Designing an antibody against an I9 family protease inhibitor

The target is a protease inhibitor I9 family protein from Bacillaceae, or possibly one domain of it. The site centers on its extended N-terminal segment and a neighboring, largely hydrophobic helical patch. The binder is an antibody Fv.

Target sequence: MPTIYVDPLITMNTNEEITLIIHFRTLPAHAAVAIAKSSGYSLSQEKAEQEVEASHLRFRRDVQRFLSEVGIPFKINHIYKTVFNGVSLSIQGNKIPVLLQSPEIAAIYANKEFKINPPYLQY

Starting design: VH: EVQLVQSGPEVKKPGASIKVSCRASGYTFTDYAITWVRQAPGQGLEWMGWIIVLFGRTNSAQKFQGRVTMTTDTSTSTAYMEVRSLRSDDTAVYYCARTTWYVTSYEYFEYWGQGTLVTVSS VL: DIVMTQSPLSLPVTLGQPASISCRSSRGLLDYNGRSDLNWFQQRPGQSPRRLIHNASNRDSGVPDRFSGSGSRTDFTLKISRVEAEDVGVYYCMQDASTTETFGQGTKVEIK

Structure prediction before any mutation:
């Protein structure tokens, strides 16, 4: 199964609310187009943008299923579609593993400013 | 010291079922996944499926869907894999392995059980 | 269904000489950050499998540095810089880029 990266600064054994920066596996459109070109494939900006929109719809269904339907409070604070594809989301630390069941999640980071060069540069 | 200790070898007739156990120790059982792999005599490795222990959530290879059940008992830190409606081509060594579904570090460790030979013969 | 194809399937080697094993996937294995979800396993005679390499090129802890992995997207290579007697066994590539996982057929390494 694809492995999810969890920023070691995130504390999961707490009942305190933690604000997460969540990166989706679906890349932002400009990155997806660039990767397709470097791999010898053609991908239109419009089709890449449709995949970004679809990823947010699937993620919304995941949080409904895994969180809302079992009574776990959360808040989506911001939606990001350009520099990276994902959301800022607040949840109790000890409920983070339940959230990580979403197949849309590639990585979660502590709520801090960071710069992402093309996705090849983070570990 | 992480250990995965599997149940002993078994001989079964076609149509029976087999349940292989995998007892884990030396780590927090609910923090990891358990992956099941089999190997027929003289053949390569074949992935069967995984279970995320914390949630009891599974996925399995298409050829096993409908006749393989993976479960856990967290009170004994033991994973189970059951194959129903056994056929002669289910004769194999069955392995469990501790695998990850998320990581917080760059050091990766994968641990395997010793294997369980299951022989299906008429 | 991602098909993993290894070559060669049998690899006789001389002690102290290099060895190289190829693995090709039917689809690209890039994941987030461009890392390839491609693993290499060793199975010595009579033993359980052991992972040597994850993410195409990263050695697992405790794996000797004579083992190295390389490649990207669809084409991957495991190299042993100097074969030792303990390196006899079968080597498998494996993809875990999807929720279903697949192994290559295996490459049997044996001493001439």
């Amino acid at each position: 199964m694809p492995t999810i990266y969890v920023d070691p600064l995130i504390t999961m054994n707490t009942n305190e609310e933690i604000t997460l920066i969540i990166h989706f596996r679906t890349l932002p459109a400009h990155a997806a187009v660039a990767i397709a070109k470097s791999s010898g494939y053609s991908l239109s900006q419009e089709k890449a943008e449709q995949e970004v929109e679809a990823s947010h719809l699937r993620f919304r269904r995941d949080v409904q299923r895994f969180l809302s339907e079992v009574g776990i409070p959360f808040k989506i604070n911001h939606i990001y579609k350009t520099v990276f594809n994902g959301v800022s989301l607040s949840i109790q630390g000890n409920k983070i593993p339940v959230l990580l069941q979403s197949p849309e999640i590639a990585a979660i980071y502590a709520n801090k400013e960071f710069k992402i060069n093309p996705p090849y540069l983070q570990y | 010291e992480v250990q995965l200790v599997q149940s002993g070898p078994e001989v079964k007739k076609p149509g029976a079922s087999i349940k292989v156990s995998c007892r884990a120790s030396g780590y927090t059982f609910t923090d990891y996944a358990i992956t099941w792999v089999r190997q027929a005599p003289g053949q390569g490795l074949e992935w069967m499926g995984w279970i995320i222990v914390l949630f009891g959530r599974t996925n399995s290879a298409q050829k096993f869907q409908g006749r393989v059940t993976m479960t856990t008992d967290t009170s004994t830190s033991t994973a189970y894999m059951e194959v129903r409606s056994l056929r002669s081509d289910d004769t194999a060594v069955y392995y469990c392995a501790r695998t990850t579904w998320y990581v917080t570090s760059y050091e990766y460790f994968e641990y395997w059980g010793q294997g369980t030979l299951v022989t299906v013969s008429s | 269904d991602i098909v993993m194809t290894q070559s060669p399937l049998s690899l006789p080697v001389t002690l102290g000489q290099p060895a190289s094993i190829s693995c090709r996937s039917s689809r690209g294995l890039l994941d987030y950050n461009g890392r390839s979800d491609l693993n290499w396993f060793q199975q010595r005679p009579g033993q359980s499998p052991r992972r040597l390499i994850h993410n195409a090129s990263n050695r697992d802890s405790g794996v000797p540095d004579r083992f190295s992995g390389s490649g990207s997207r669809t084409d991957f290579t495991l190299k042993i810089s100097r074969v030792e007697a303990e390196d006899v066994g079968v080597y498998y590539c494996m993809q875990d880029a999807s929720t279903t996982e697949t192994f290559g057929q295996g490459t049997k390494v044996e001493i001439k």

All structures and binding effects here are predicted rather than measured, and they may be mistaken. Numbering is sequential along each chain. Antibody residues carry a VH or VL label, and unlabeled residues belong to the target.

At the start, CDR-H3 runs alongside target residues T3 to V6, CDR-H2 covers the helix around P97, and CDR-L3 reaches M1. Each mutant is built on the baseline, the best design so far, and compared with it.

The first mutant is VL N33D/S98G. In CDR-L1, VL N33 hydrogen-bonds to the backbone of P119 and rests against Y120, while VL S98 in CDR-L3 only grazes M1 and P2. The pair is about level by the score, so the baseline stays. The aspartate finds no steady partner, the glycine remains marginal, and VH L54 loses P97. These lost contacts seem to matter little.

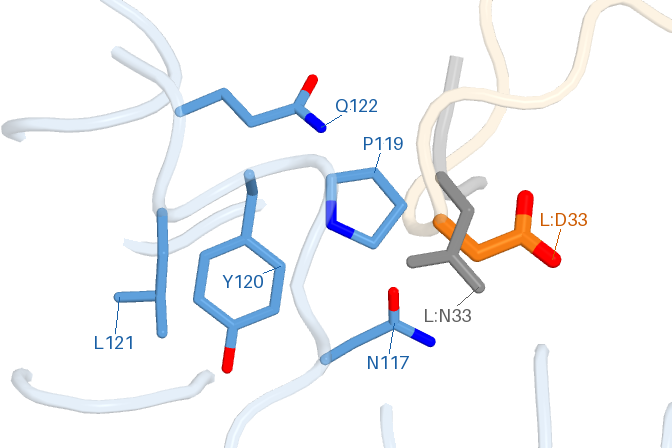
VL N33D near P119 and Y120, with the old side chain gray, the new one orange and target residues blue. Each close-up shows one of several predicted models, with close polar atoms joined by dashes; the discussion ignores those that don't recur across predictions.

VL N33S replaces the same asparagine beside P119 and Y120. By the score, it roughly ties the baseline and is not kept. The serine just brushes Q122, while VH T100 gains a hydrogen bond to T3 and VL L30 meets I35. The hold on the target's C-terminal tail again looks dispensable.

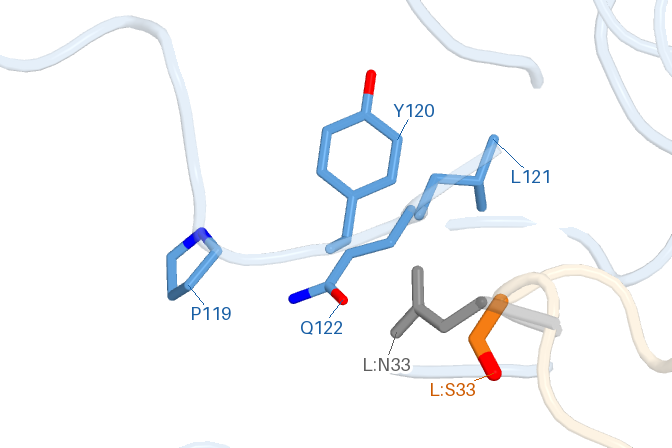
VL N33S beside P119, Y120 and Q122.

VL E101R changes a CDR-L3 glutamate that hydrogen-bonds to the backbone of M1. This mutant is far inferior by the score and cannot be placed reliably on the target. A free N-terminus is usually positively charged, so it plausibly welcomes a carboxylate and repels arginine.

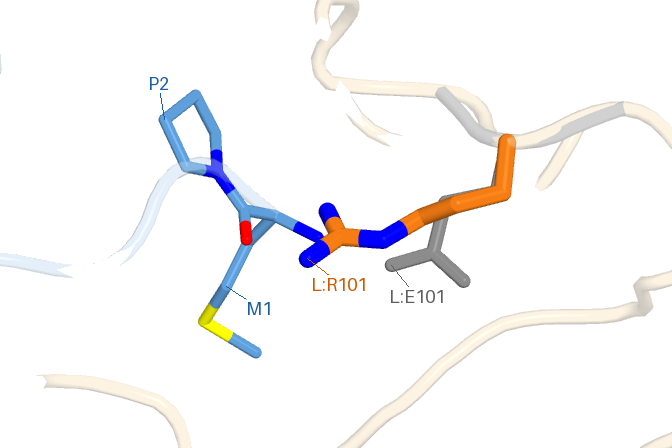
VL E101R laid onto the baseline pose, next to M1 and P2.

VH Y102H/V103I alters the middle of CDR-H3. VH Y102 nestles among I4, V6, M12 and L100, and VH V103 touches T3 while its backbone pairs with those of I4 and V6. The result is far inferior by the score, with no dependable pose. The smaller, more polar histidine may fill the hydrophobic pocket poorly, though the isoleucine could also contribute.

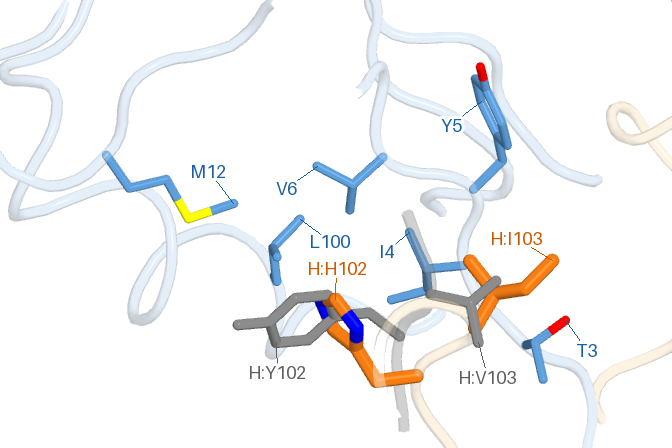
VH Y102H/V103I with T3, I4, V6, M12 and L100.

VH Y102R changes only the tyrosine that lies against I4, V6, M12 and L100. It is inferior by the score, by a wide margin, and its binding geometry is uncertain. Burying a charge among nonpolar side chains is the likely cost.

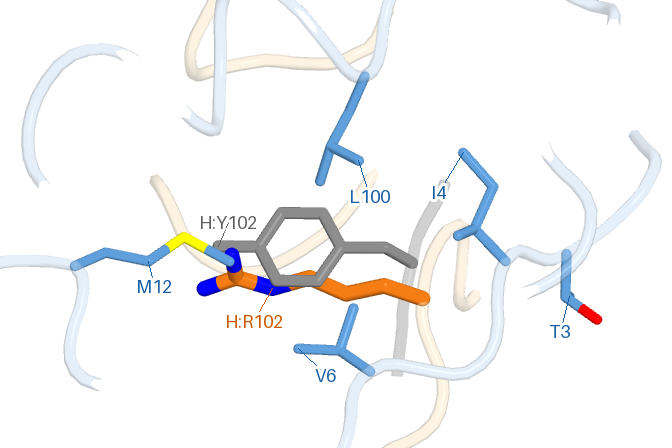
VH Y102R among I4, V6, M12 and L100.

VH W101V/Y102V replaces that pocket tyrosine together with its neighbor. VH W101 lies against M1, P97 and L100 and makes a backbone hydrogen bond with I4. By the score, the mutant is far inferior, and no clear pose emerges. Valine is hydrophobic and suits extended backbones, but it probably lacks the reach of these rings.

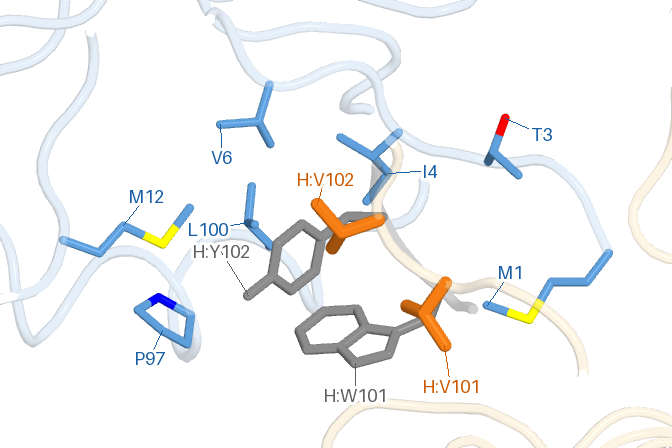
VH W101V/Y102V with M1, I4, M12, P97 and L100.

VH T100P/VL A97Y changes both CDR3 loops. VH T100 makes only glancing contact with M1 and T3, as VL A97 does with P2. The combination is superior by the score and becomes the baseline. The proline settles against T3, while the tyrosine still only skims P2. Elsewhere, VH T104 meets P8, VL T99 meets P2, and VL N33 leaves Y120. Proline may stiffen CDR-H3 just before its paired stretch, but neither change is tested alone.

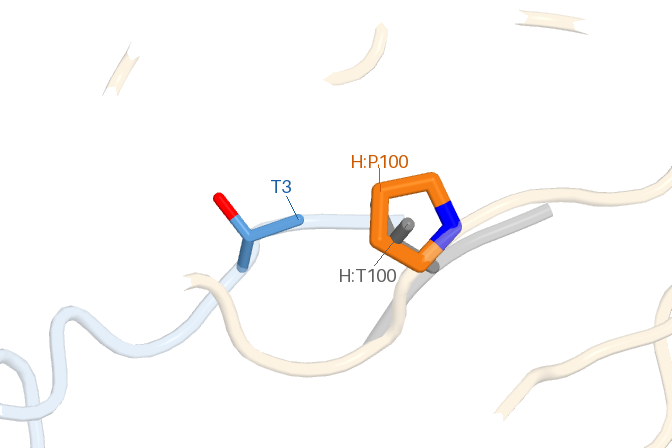
VH T100P next to T3.

VH W101T/VL D96M replaces the tryptophan spanning M1, P97 and L100, along with a CDR-L3 aspartate at the fringe of M1 and P2. This mutant proves far inferior by the score and has no trustworthy pose. Threonine probably leaves much of the ring's space empty, although the methionine may share the blame.

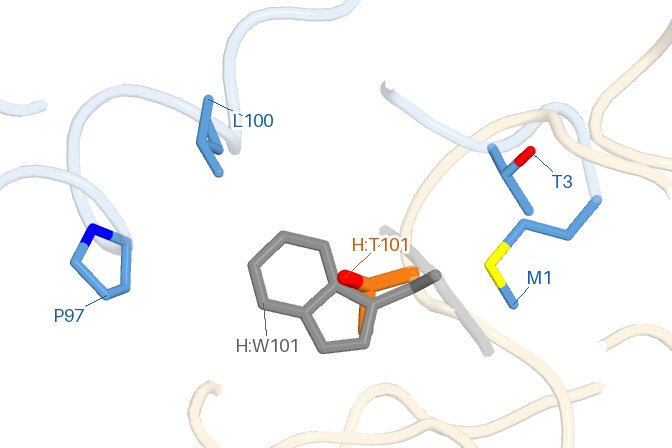
VH W101T laid onto the baseline pose, with M1, P97 and L100.

VL Y32R changes a CDR-L1 tyrosine that now touches H23, L27 and A106. The mutant is far inferior by the score. Yet the arginine hydrogen-bonds to the backbone of F24 and lies along F24, R25, L27 and A106. VH R57 shifts its hydrogen bond from the backbone of Q101 to the side chain, and VL R73 picks up Y41. The contacts alone do not explain the drop, though a positive charge beside R25 may be unfavorable.

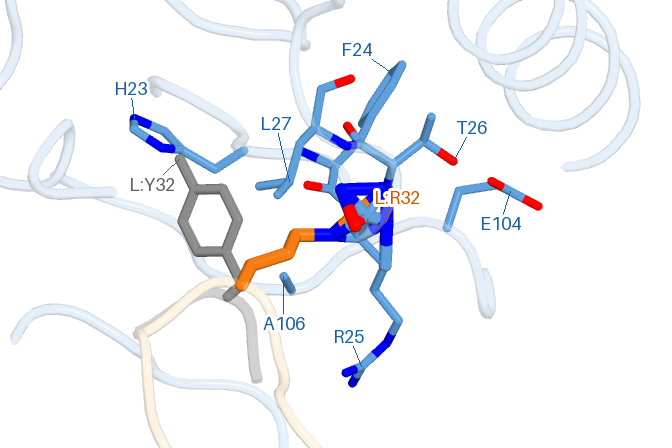
VL Y32R with H23, F24, R25, L27 and A106.

VL D37Y replaces a CDR-L1 aspartate that has no lasting contact with the target. It is superior by the score and is carried forward. The tyrosine leans on P2 and hydrogen-bonds to R25, while VL R73 gains a hydrogen bond to S39 and VL Y32 loses A106. The longer side chain appears to bridge a gap, offering a ring to the proline and a hydroxyl to the arginine.

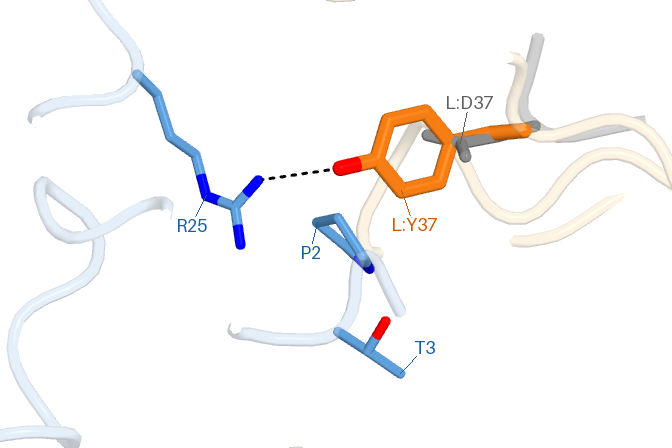
VL D37Y beside P2, T3 and R25.

VH V103K/VL E101W changes two residues along the target's N-terminal segment. VH V103 now touches T3 and Y5 and pairs with the backbones of I4 and V6, while VL E101 rests on M1 and hydrogen-bonds to its backbone. By the score, the pair is far inferior. The lysine keeps T3 and the backbone pairing but loses Y5, and the tryptophan hardly reaches M1. VH I52 and VH W101 also lose M1, and VH P100 loses T3. A loosened hold on the N-terminus is a likely cause, consistent with VL E101R, though the lysine may also hurt.

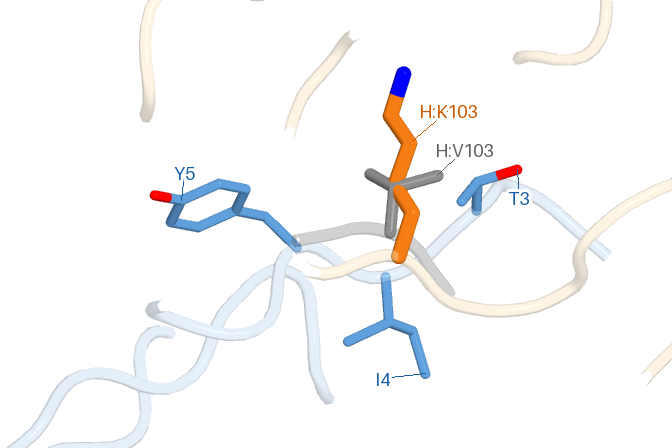
VH V103K alongside T3, I4 and Y5.

VL Y32Q/D96R revisits two positions. In this baseline, VL Y32 hydrogen-bonds to H23 and contacts H23, F24 and L27, while VL D96 grazes M1 and P2. The mutant is superior by the score, and both changes join the baseline. The glutamine fits against H23, L27, P28 and N85 and hydrogen-bonds to the backbones of F24 and N85, whereas the arginine stays peripheral. VH R57 gains contact with Q101, VH P100 a backbone hydrogen bond to T3, and VL L30 contact with I35. VH V103 loses Y5, and VL R73 its bond to S39. A neutral amide may satisfy this loop's backbone without placing a charge near R25, but its effect cannot be separated from that of VL D96R.

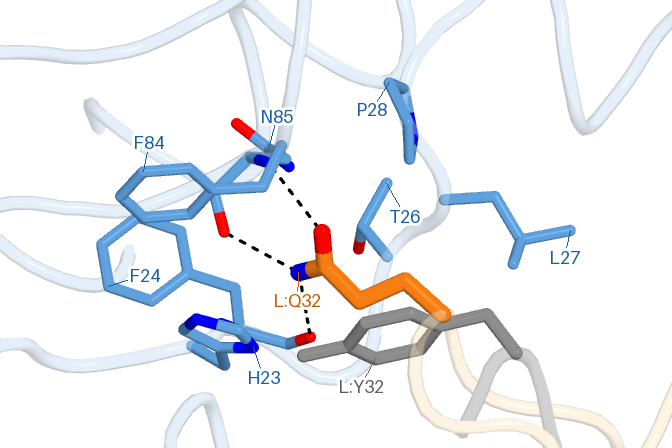
VL Y32Q with H23, F24, L27, P28 and N85.

VH F55K/T104V changes a CDR-H2 phenylalanine that covers P97, V98 and Q101, and a CDR-H3 threonine that touches V6. It comes out far inferior by the score, with its placement unresolved. Lysine is probably a poor substitute for a flat ring on this mostly nonpolar helix, though the valine may play a part.

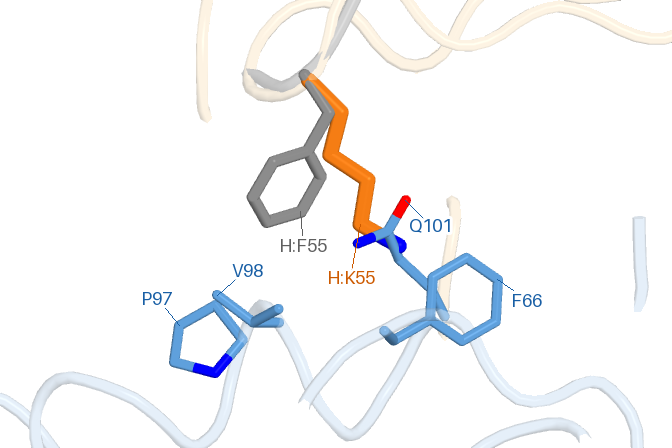
VH F55K laid onto the baseline pose, near F66, P97, V98 and Q101.

VH W101M/VL Q32S replaces the tryptophan against M1, P97 and L100 and the glutamine bonded to the backbones of F24 and N85. By the score it is far inferior, and no reliable pose is found. Flexible methionine may not reproduce the broad ring, and serine may be too short to reach those backbones. Either or both could explain the loss.

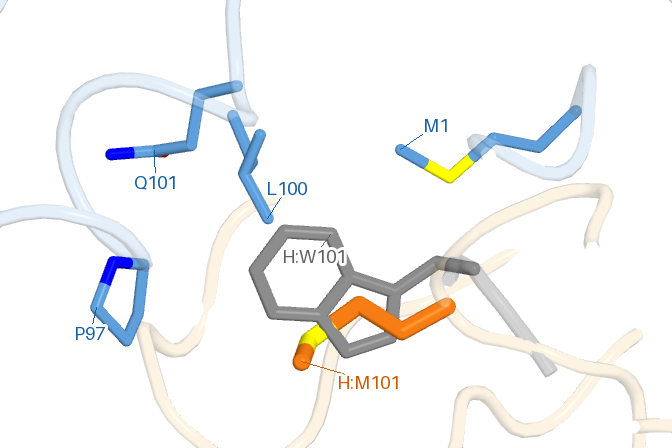
VH W101M laid onto the baseline pose, with M1, P97 and L100.

VH Y102T changes the tyrosine seated among I4, V6, M12 and L100. This single change is far inferior by the score and leaves the pose in doubt. Together with the histidine, arginine and valine mutants, it suggests that the pocket needs a large, uncharged, mostly hydrophobic side chain.

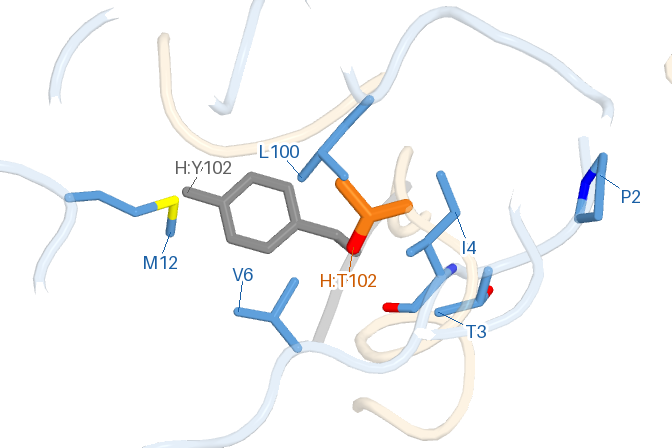
VH Y102T among I4, V6, M12 and L100.

The best design overall carries VH T100P and VL Y32Q/D37Y/D96R/A97Y. It is far superior to the start by the score, and its interface is predicted with confidence.

Final design: VH: EVQLVQSGPEVKKPGASIKVSCRASGYTFTDYAITWVRQAPGQGLEWMGWIIVLFGRTNSAQKFQGRVTMTTDTSTSTAYMEVRSLRSDDTAVYYCARTPWYVTSYEYFEYWGQGTLVTVSS VL: DIVMTQSPLSLPVTLGQPASISCRSSRGLLDQNGRSYLNWFQQRPGQSPRRLIHNASNRDSGVPDRFSGSGSRTDFTLKISRVEAEDVGVYYCMQRYSTTETFGQGTKVEIK

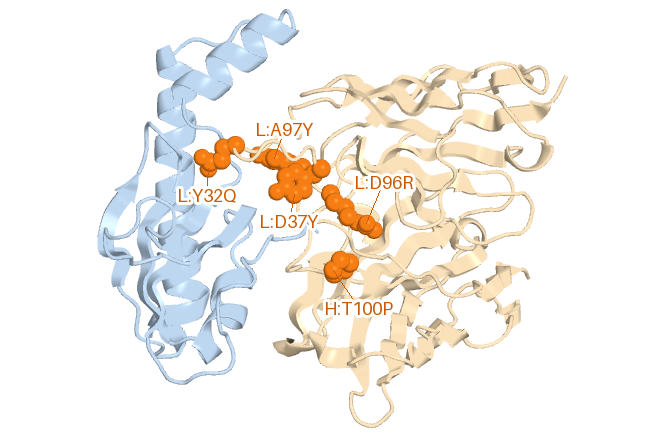
The final complex, with the target pale blue, the binder pale orange and side chains that differ from the start as orange spheres.

The predictions favor a binder that pairs its CDR-H3 backbone with I4 and V6 and surrounds that pairing with aromatic rings. VH W101 spans M1, P97 and L100, VH Y102 fills the pocket by M12, and VH F55 covers the helix at P97 and V98. The evidence is firmest for VH Y102, since the other two are only replaced alongside another change. At M1, the predictions favor keeping the acidic VL E101.

Around this core, they favor a tyrosine at VL 37 that reaches P2 and R25. They also favor proline at VH 100 paired with tyrosine at VL 97, and a neutral, hydrogen-bonding glutamine at VL 32 paired with arginine at VL 96. Contact with the C-terminal tail appears optional. For predicted binding, the changes to avoid are shrinking the core aromatics, putting charges on the hydrophobic surfaces, and placing arginine at VL 32 or VL 101.